User: The target is an HPr-rel-A system PqqD family protein from Bacteroidota.

Target sequence: MMNINRNIAISDTGFVFDPSSGDSYSLNPVGTEIIQLLKKQKTIEEIQVEIVSKYEVDDVQLEKDIIDFILTLEQYNLIENNE

Starting nanobody, numbered sequentially along the chain: QVQLVESGGGLVQPGGSLRLSCAASGFTSGIEAMAWFRQAPGKEREGVSWLYLPDGFTTYVDSVKDRFTISRHNANNTVYLQMNMLKPEDTAIYYCAALVPVREGPIAPFEYYWGQGTQVTVSS

This is the structural model for those sequences.
């Protein structure tokens, strides 16, 4: 189970701030929606459903893009894995 | 290239106020955020306040919340840091930073461009 770290500040328009590291990041609109859904503890499947219904995108490519986004968040230490 | 000039530092008594300014000039079109950092003697530089330019979102380190306010001047590419209720622990060199995203997809880190700093000293 993946969770956005509770201390991460996220603006509605795409600014991410990590107070523990002092690092900040810019999100595009789709990235902003995905990270907000992760903050609500949605699964990859739930995120895929919500984004597909809103943006009319290809399901297979979207799933791959979501997984890649999550891996990037892990590389930046913005998420934690709960077991 | 982006050029940043800070001003407004000085000596102030505890409880006092100062307003720092940072003027951005040169090639500014890639800047998405402005920030203030500070470095106290013998310590590492730490973030103080951030302003995200597209929507005006601001955030602060906990130690300055409710005392410091970051803002912008709509006409001059100038950001301010209003510092109220200053404490001796706020003594530091204050740096302005311009944050330009590295374009790498749906999430990107910022590249930082720094001013030369302005000294703030809080002492009786």
């Amino acid at each position: 189970m993946m969770n956005i770290n509770r201390n991460i500040a996220i603006s509605d328009t795409g600014f991410v701030f990590d107070p523990s590291s002092g690092d900040s990041y810019s999100l595009n609109p789709v990235g902003t929606e995905i990270i907000q859904l992760l903050k609500k503890q949605k699964t990859i499947e739930e995120i895929q459903v919500e984004i597909v219904s809103k943006y009319e995108v290809d399901d297979v490519q979207l799933e791959k893009d979501i997984i890649d986004f999550i891996l990037t968040l892990e590389q930046y230490n913005l998420i934690e894995n709960n077991e | 290239q982006v050029q940043l000039v800070e001003s407004g530092g000085g000596l102030v008594q505890p409880g006092g106020s100062l307003r720092l300014s940072c003027a951005a000039s040169g090639f500014t079109s890639g800047i998405e955020a402005m920030a203030w950092f500070r470095q106290a003697p013998g310590k590492e530089r730490e973030g103080v306040s951030w302003l995200y330019l597209p929507d005006g979102f601001t955030t602060y380190v906990d130690s300055v919340k409710d005392r410091f306010t970051i803002s912008r001047h709509n006409a001059n590419n100038t950001v301010y840091l209003q510092m109220n209720m200053l404490k001796p622990e706020d003594t530091a060199i204050y740096y302005c930073a311009a944050l330009v995203p590295v374009r790498e997809g749906p999430i990107a880190p910022f590249e930082y461009y720094w001013g030369q700093g302005t000294q703030v000293t809080v002492s009786s």

All structures and outcomes here are computed predictions, untested by experiment.

The first mutation is Y52D, in the binder's CDR2, where Tyr52 rests against the target's Thr13, Gly14 and Phe15. Does it favour binding or disfavour it?

Advisor: It is predicted to disfavour it, so Tyr52 stays. Asp52 still touches target Phe15 and hydrogen-bonds to Thr13, but the binder's Glu32 and Asp55 lose their hydrogen bonds to the target. A negative charge probably sits poorly beside an aromatic ring and other acidic side chains.

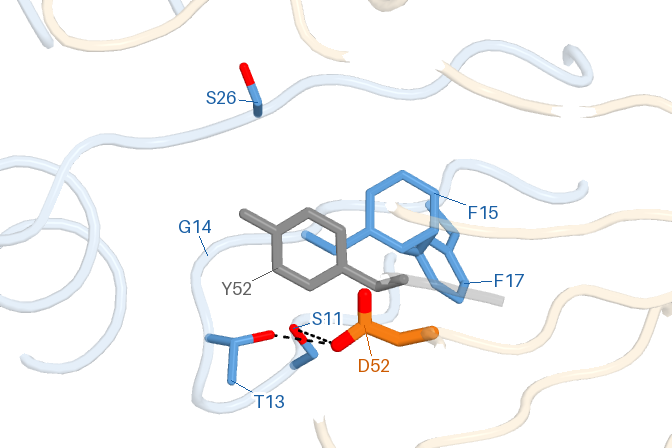
Y52D near target Thr13, Gly14 and Phe15, with the old side chain gray, the new one orange and target residues blue. The close-ups each come from a single predicted structure, whose polar contacts are dashed; the text follows the consensus of the predictions, so the two can differ.

User: In CDR3, Leu99 grazes target Ser24, while Phe110 covers the target's Phe15, Ser24, Tyr25 and Ser26. Does L99I with F110G do anything to binding at all?

Advisor: Not really, the pair is predicted to be neutral and is not kept. Gly110 gives up the ring's contacts but forms a backbone hydrogen bond with target Ser24, and Ile99 reaches target Phe15. Gains and losses may cancel.

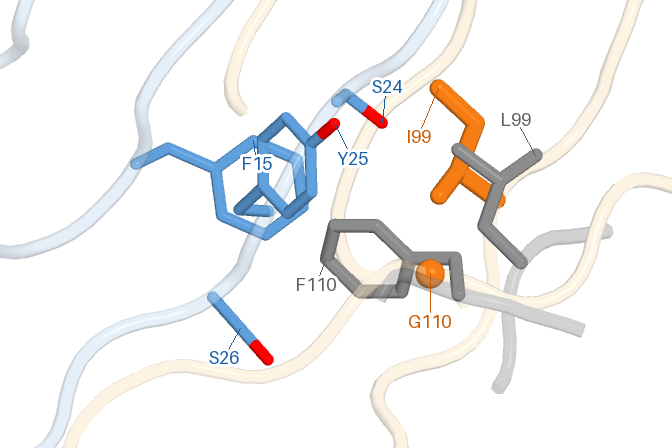
L99I and F110G with target Phe15, Ser24, Tyr25 and Ser26.

User: Pro106 in CDR3 touches target Phe69 and shares a backbone hydrogen bond with target Asn28. Is the P106F variant predicted to be an improvement on the running best?

Advisor: Yes, an improvement, and it becomes the running best. Phe106 keeps both interactions and also reaches the target's Val30, Gly31, Ile34 and Asp65. The ring likely fills a mostly nonpolar space between helices that proline leaves open.

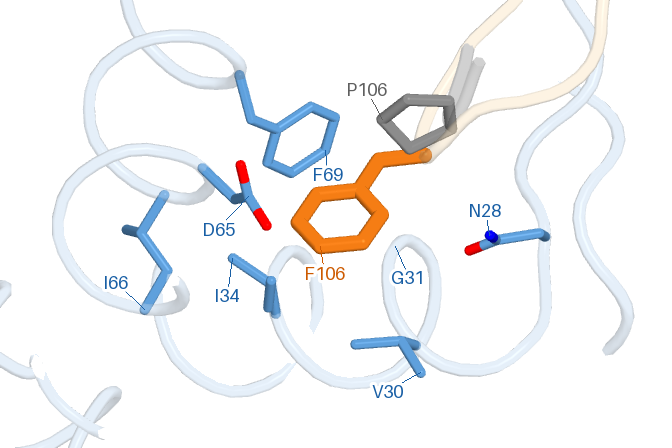
P106F among target Asn28, Val30, Gly31, Ile34, Asp65 and Phe69.

User: Y52V replaces the binder tyrosine lying over target Thr13, Gly14 and Phe15. Does this variant outperform the running best at binding?

Advisor: Yes, it is predicted to outperform, and Val52 is carried forward. Valine touches only target Phe15, while binder Ala33 joins it there and binder Pro54 meets target Thr13. A compact side chain may let its neighbours settle closer, provided it is nonpolar, as aspartate is not.

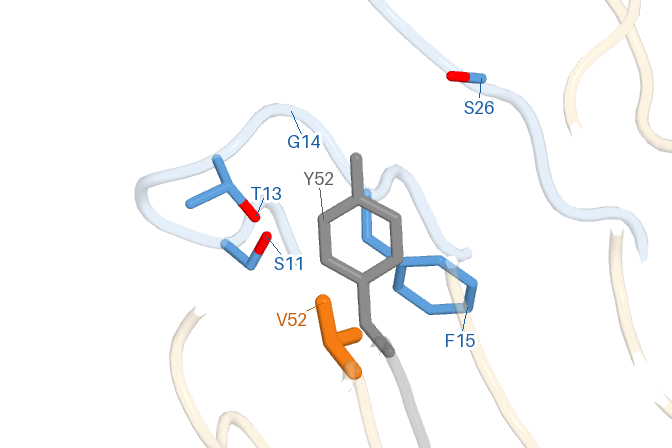
Y52V beside target Thr13, Gly14 and Phe15.

User: Phe57 in CDR2 lies against the target's Ala9, Ser11 and Phe15. Does F57Q favour binding or disfavour it?

Advisor: It strongly disfavours it in the predictions, so Phe57 stays. Gln57 only brushes target Ser11, binder Asp55 loses hydrogen bonds to target Ser11 and Asp12, and binder Glu32 switches from target Ser26 to Thr13. The ring seems both to cover the target's strands and to steady its own loop.

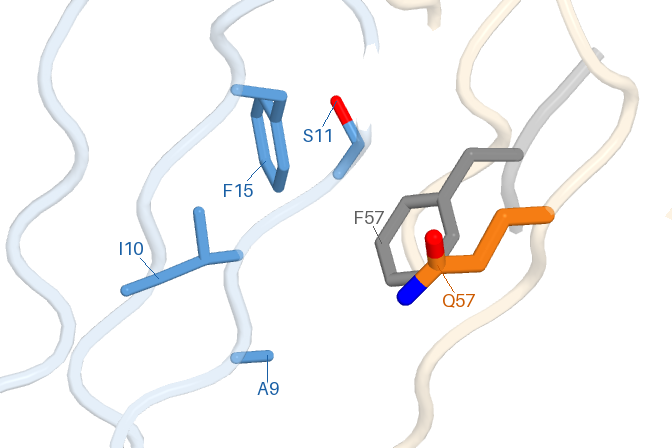
F57Q with target Ala9, Ser11 and Phe15.

User: Ile107 in CDR3 nestles among the target's Tyr25, Leu27, Phe69, Thr72 and Tyr76. Does I107Y do anything to binding at all?

Advisor: Yes, it greatly weakens predicted binding and is dropped. Tyr107 keeps most of those neighbours but loses target Leu27. This hydrophobic pocket probably fits a short, branched side chain better than a long, flat ring with a polar tip.

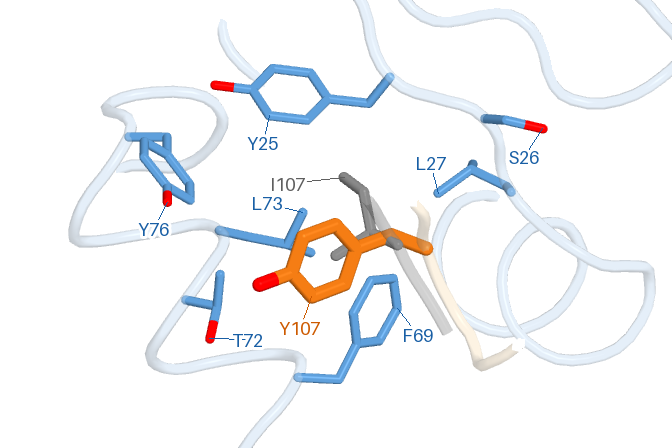
I107Y among target Tyr25, Leu27, Phe69, Thr72 and Tyr76.

User: F57L puts leucine where the binder's ring meets target Ala9, Ser11 and Phe15. Is this variant predicted to improve on the running best?

Advisor: No, a step backward, and Phe57 remains. Leu57 touches only target Ser11, and binder Asp55 loses the same hydrogen bonds as with glutamine. Being hydrophobic appears insufficient here without the breadth of an aromatic ring.

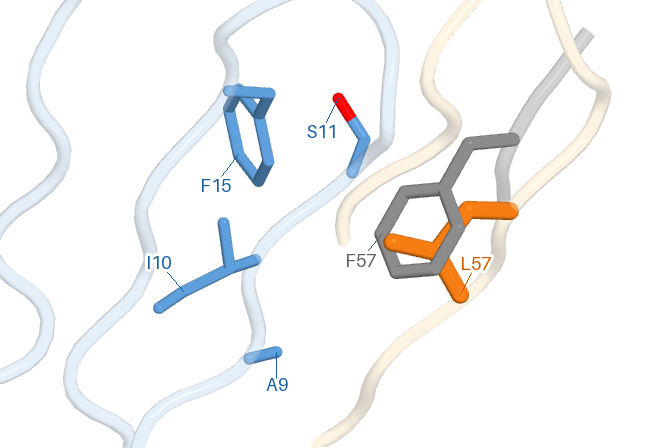
F57L with target Ala9, Ser11 and Phe15.

User: Binder Phe106 contacts the target's Val30, Gly31, Ile34, Asp65 and Phe69, with a backbone bond to Asn28. Does the F106L variant outperform the running best?

Advisor: No, they are predicted to perform alike, and Phe106 stays. Leu106 loses target Ile34 and Asp65 but keeps the rest. A sizeable nonpolar side chain seems to be enough here, aromatic or not.

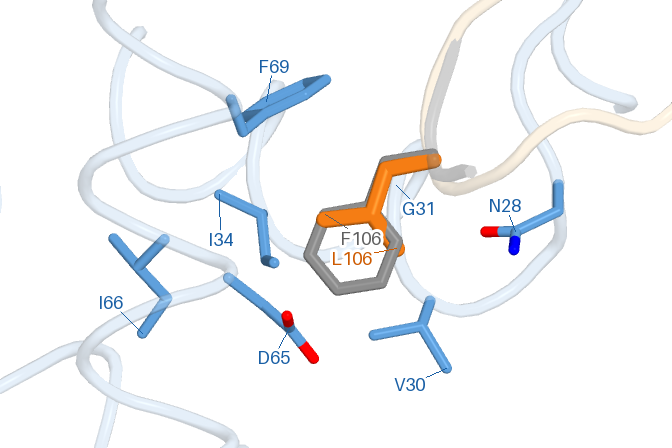
F106L among target Asn28, Val30, Gly31, Ile34, Asp65 and Phe69.

User: Pro101 in CDR3 makes only glancing contact with target Ser26. Does P101L favour binding or disfavour it?

Advisor: It disfavours modelled binding and is not kept. Leu101 is just as marginal a contact, while binder Glu32 loses its hydrogen bond to target Ser26. Proline's rigidity may help hold the loop in a useful shape.

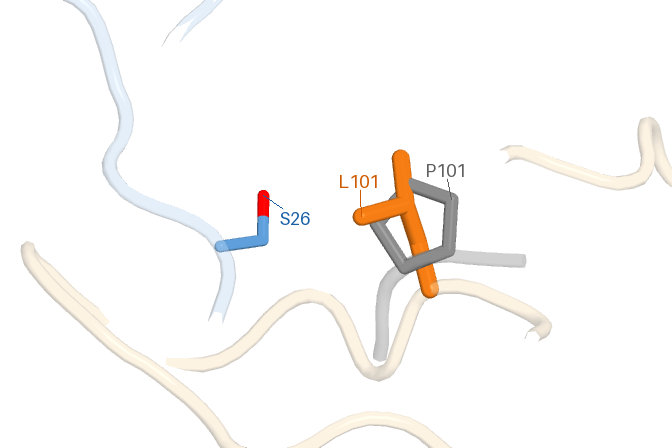
P101L near target Ser26.

User: Tyr112 in CDR3 hydrogen-bonds to target Ser24. Does Y112H do anything to binding at all?

Advisor: Not really, it is computed to be neutral, so Tyr112 stays. His112 has no lasting contact with the target, which suggests that the hydrogen bond contributes little.

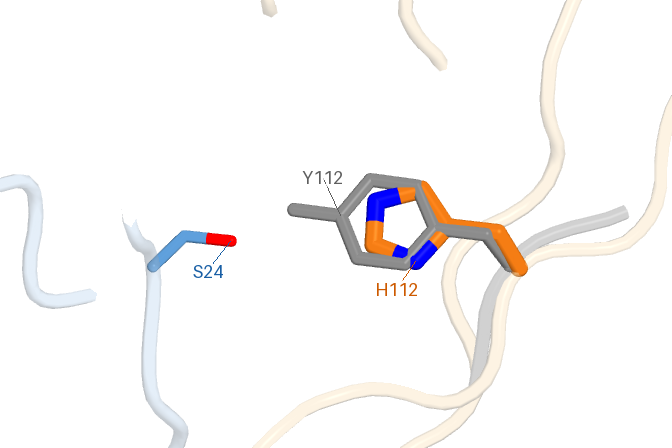
Y112H near target Ser24.

User: Asp55 in CDR2 leans on target Thr13 and hydrogen-bonds to the target's Ser11 and Thr13, plus the backbone of Asp12 and Thr13. Is the D55N variant predicted to be an improvement?

Advisor: No, a large step backward, and Asp55 is retained. Asn55 still touches target Thr13 but hydrogen-bonds only to Asp12, and binder Glu32 lets go of target Ser26. Aspartate accepts hydrogen bonds through both oxygens, which likely suits this turn's hydroxyl and backbone NH groups. Asparagine swaps one oxygen for a donor and removes the charge.

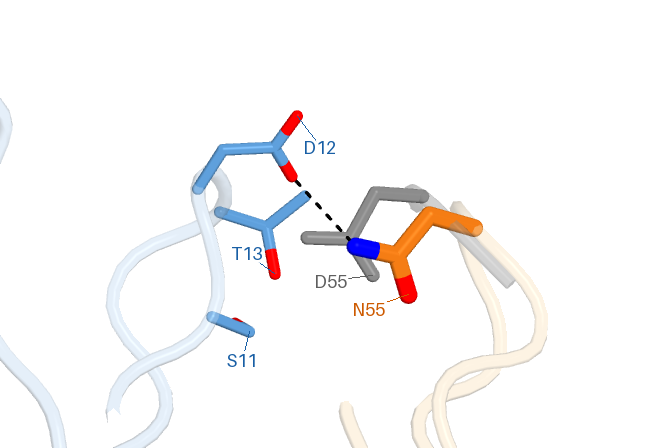
D55N beside target Ser11, Asp12 and Thr13.

User: Ala33 in CDR1 touches target Phe15, while Glu104 in CDR3 has no stable target contact. Does the variant with A33V and E104D outperform the running best?

Advisor: Yes, it outperforms in the predictions, and both mutations are carried forward. Val33 still meets target Phe15, and Asp104 remains without a steady partner. Valine may fit more snugly against the ring, but neither mutation can be credited separately.

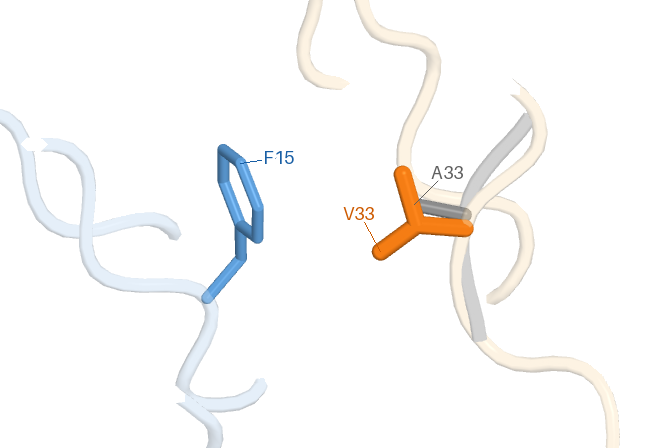
A33V beside target Phe15.

User: In CDR3, Ala108 pairs its backbone with that of target Ser26, and Tyr112 now only skims target Ser24. Does A108Q with Y112E favour binding or disfavour it?

Advisor: The pair is predicted to disfavour it and is dropped. Gln108 keeps the backbone bond, and Glu112 makes no lasting contact. Binder Arg103 and Pro109 gain contacts with target Leu27 and Tyr25 respectively, but binder Glu32 loses its bond to target Ser26. Either the added bulk or the new charge could be responsible.

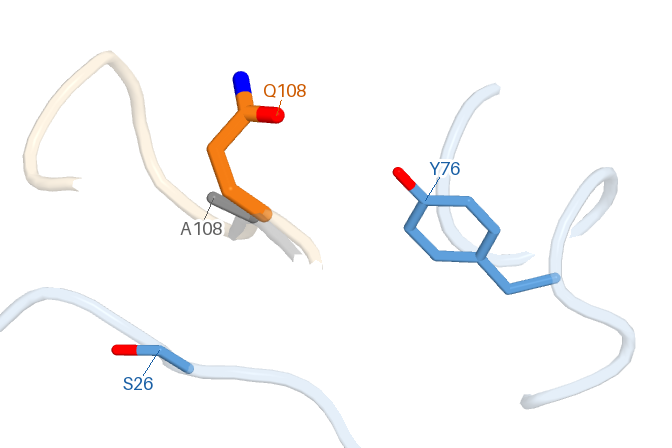
A108Q near target Ser26 and Tyr76.

User: Binder Phe106 occupies the space by target Val30, Ile34 and Phe69, and binder Ile107 the pocket by target Tyr25, Leu27 and Tyr76. Does F106H with I107L do anything to binding at all?

Advisor: Yes, it sharply weakens predicted binding, so neither is kept. His106 adds a hydrogen bond to target Asn28 but loses Ile34, while Leu107 touches the same residues as isoleucine. Burying a polar ring may be costly, or leucine's branching may fit poorly; this variant cannot separate the two.

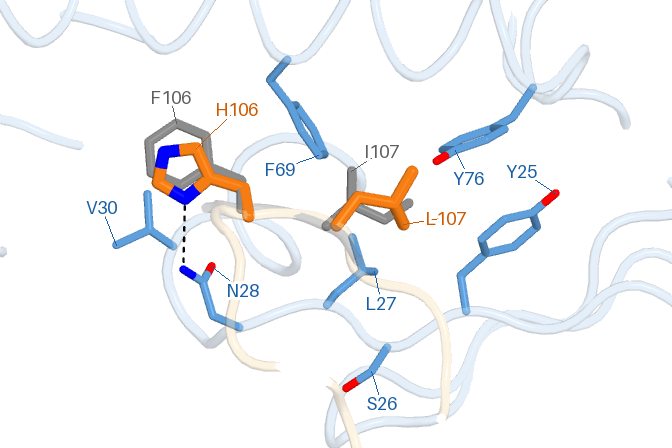
F106H and I107L with target Tyr25, Leu27, Asn28, Val30, Phe69 and Tyr76.

User: Gly30 in CDR1 has no consistent contact with the target. Is the G30S variant predicted to improve on the running best?

Advisor: No, roughly equal, and Gly30 stays. Ser30 does not engage the target either, so its hydroxyl probably has nothing to add.

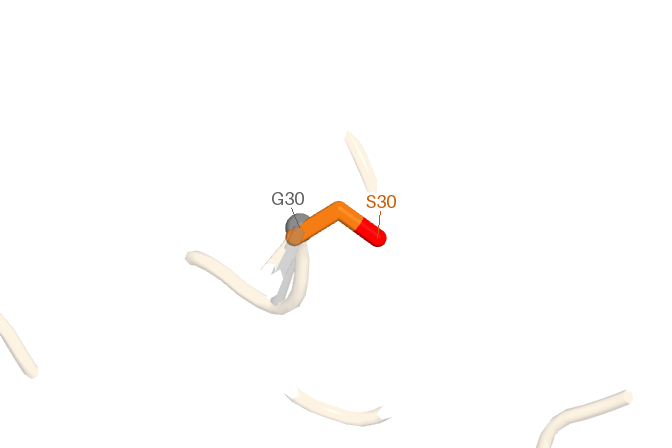
G30S, with no target residue close enough to be drawn.

User: In CDR3, Arg103 lacks a steady target partner, and the backbone of Gly105 hydrogen-bonds to target Asn28. Does the variant with R103S and G105S outperform the running best?

Advisor: Yes, it is predicted to outperform, and both are carried forward. Ser103 remains unengaged and Ser105 keeps the bond. The backbone of binder Asp104 now also bonds to target Asn28, and binder Pro101 settles against target Ser26. The loop may sit better as a whole, though each mutation's share is unknown.

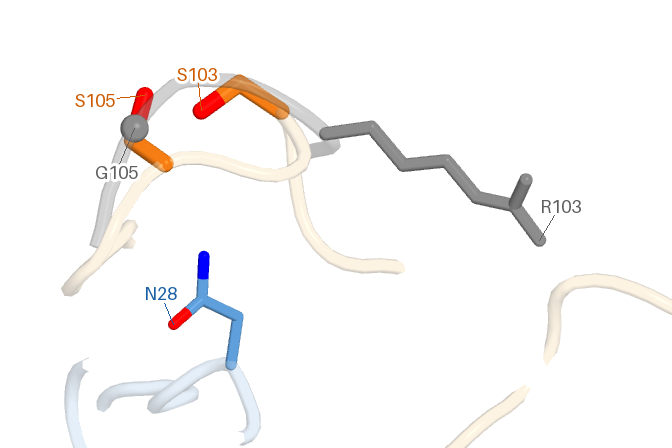
R103S and G105S near target Asn28.

User: Binder Tyr112 is still only just within reach of target Ser24. Does Y112F favour binding or disfavour it?

Advisor: Neither, it seems from the predictions, so Tyr112 remains. Phe112 makes no persistent contact. As with histidine, the tyrosine hydroxyl looks dispensable.

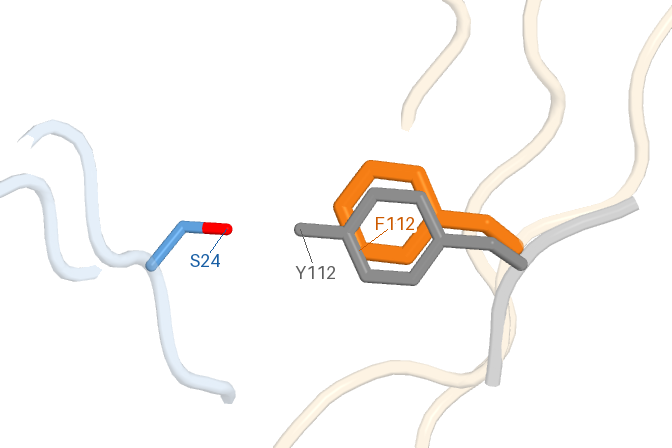
Y112F near target Ser24.

User: Binder Phe57 now rests on target Ser11 and Phe15. Does F57W do anything to binding at all?

Advisor: Not really, it is modelled as neutral, and Phe57 stays. Trp57 keeps both contacts and reaches target Ala9. Taken with glutamine and leucine, this suggests that an aromatic face matters, while a larger one adds little.

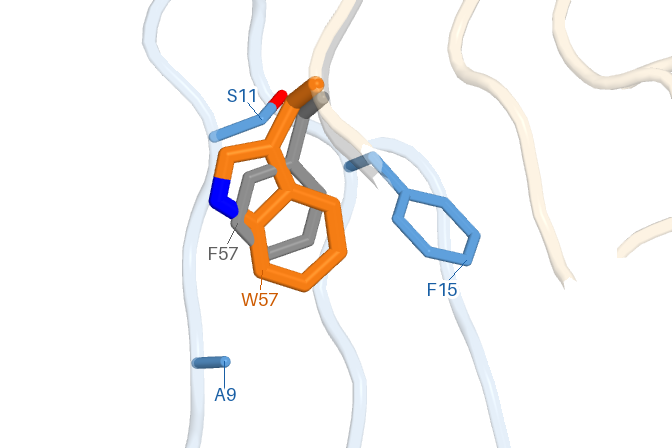
F57W with target Ala9, Ser11 and Phe15.

User: Which design is the best overall?

Advisor: The one carrying A33V, Y52V, R103S, E104D, G105S and P106F. It is predicted to bind far better than the starting nanobody, with a confidently modelled interface.

Final sequence: QVQLVESGGGLVQPGGSLRLSCAASGFTSGIEVMAWFRQAPGKEREGVSWLVLPDGFTTYVDSVKDRFTISRHNANNTVYLQMNMLKPEDTAIYYCAALVPVSDSFIAPFEYYWGQGTQVTVSS

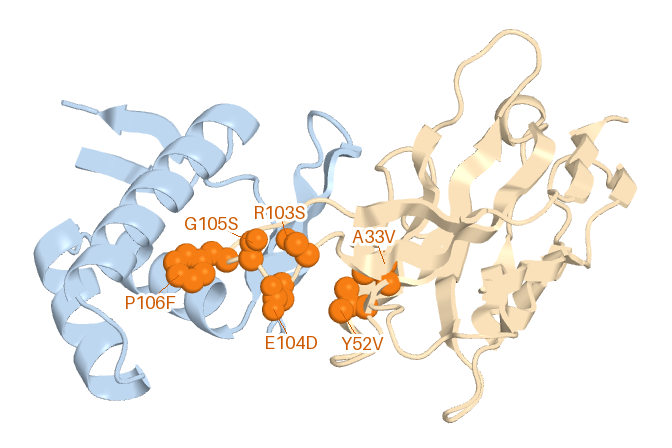
The whole final complex, with the target pale blue, the binder pale orange and side chains that differ from the start as orange spheres.

User: What does this target want from a binder?

Advisor: The predictions favour two hydrophobic patches supported by hydrogen bonds. Around target Phe69, CDR3 does best with a sizeable nonpolar residue at 106, phenylalanine or leucine, and isoleucine at 107. Its backbone bonds to target Ser26 and Asn28, and the favoured loop keeps Pro101 and carries Ser103 and Ser105 together.

Around target Phe15, the predictions favour a compact nonpolar residue at binder position 52 and an aromatic one at 57, with the binder's Val33, Trp50 and Phe110 completing the patch. Nearby, binder position 55 calls for aspartate to grip the target's turn from Ser11 to Thr13.

On the binder, they argue against aspartate at 52, asparagine at 55, losing the ring at 57, leucine at 101 and tyrosine at 107, as well as F106H with I107L and A108Q with Y112E. Conservative mutations at binder positions 30 and 112 are expected to change little.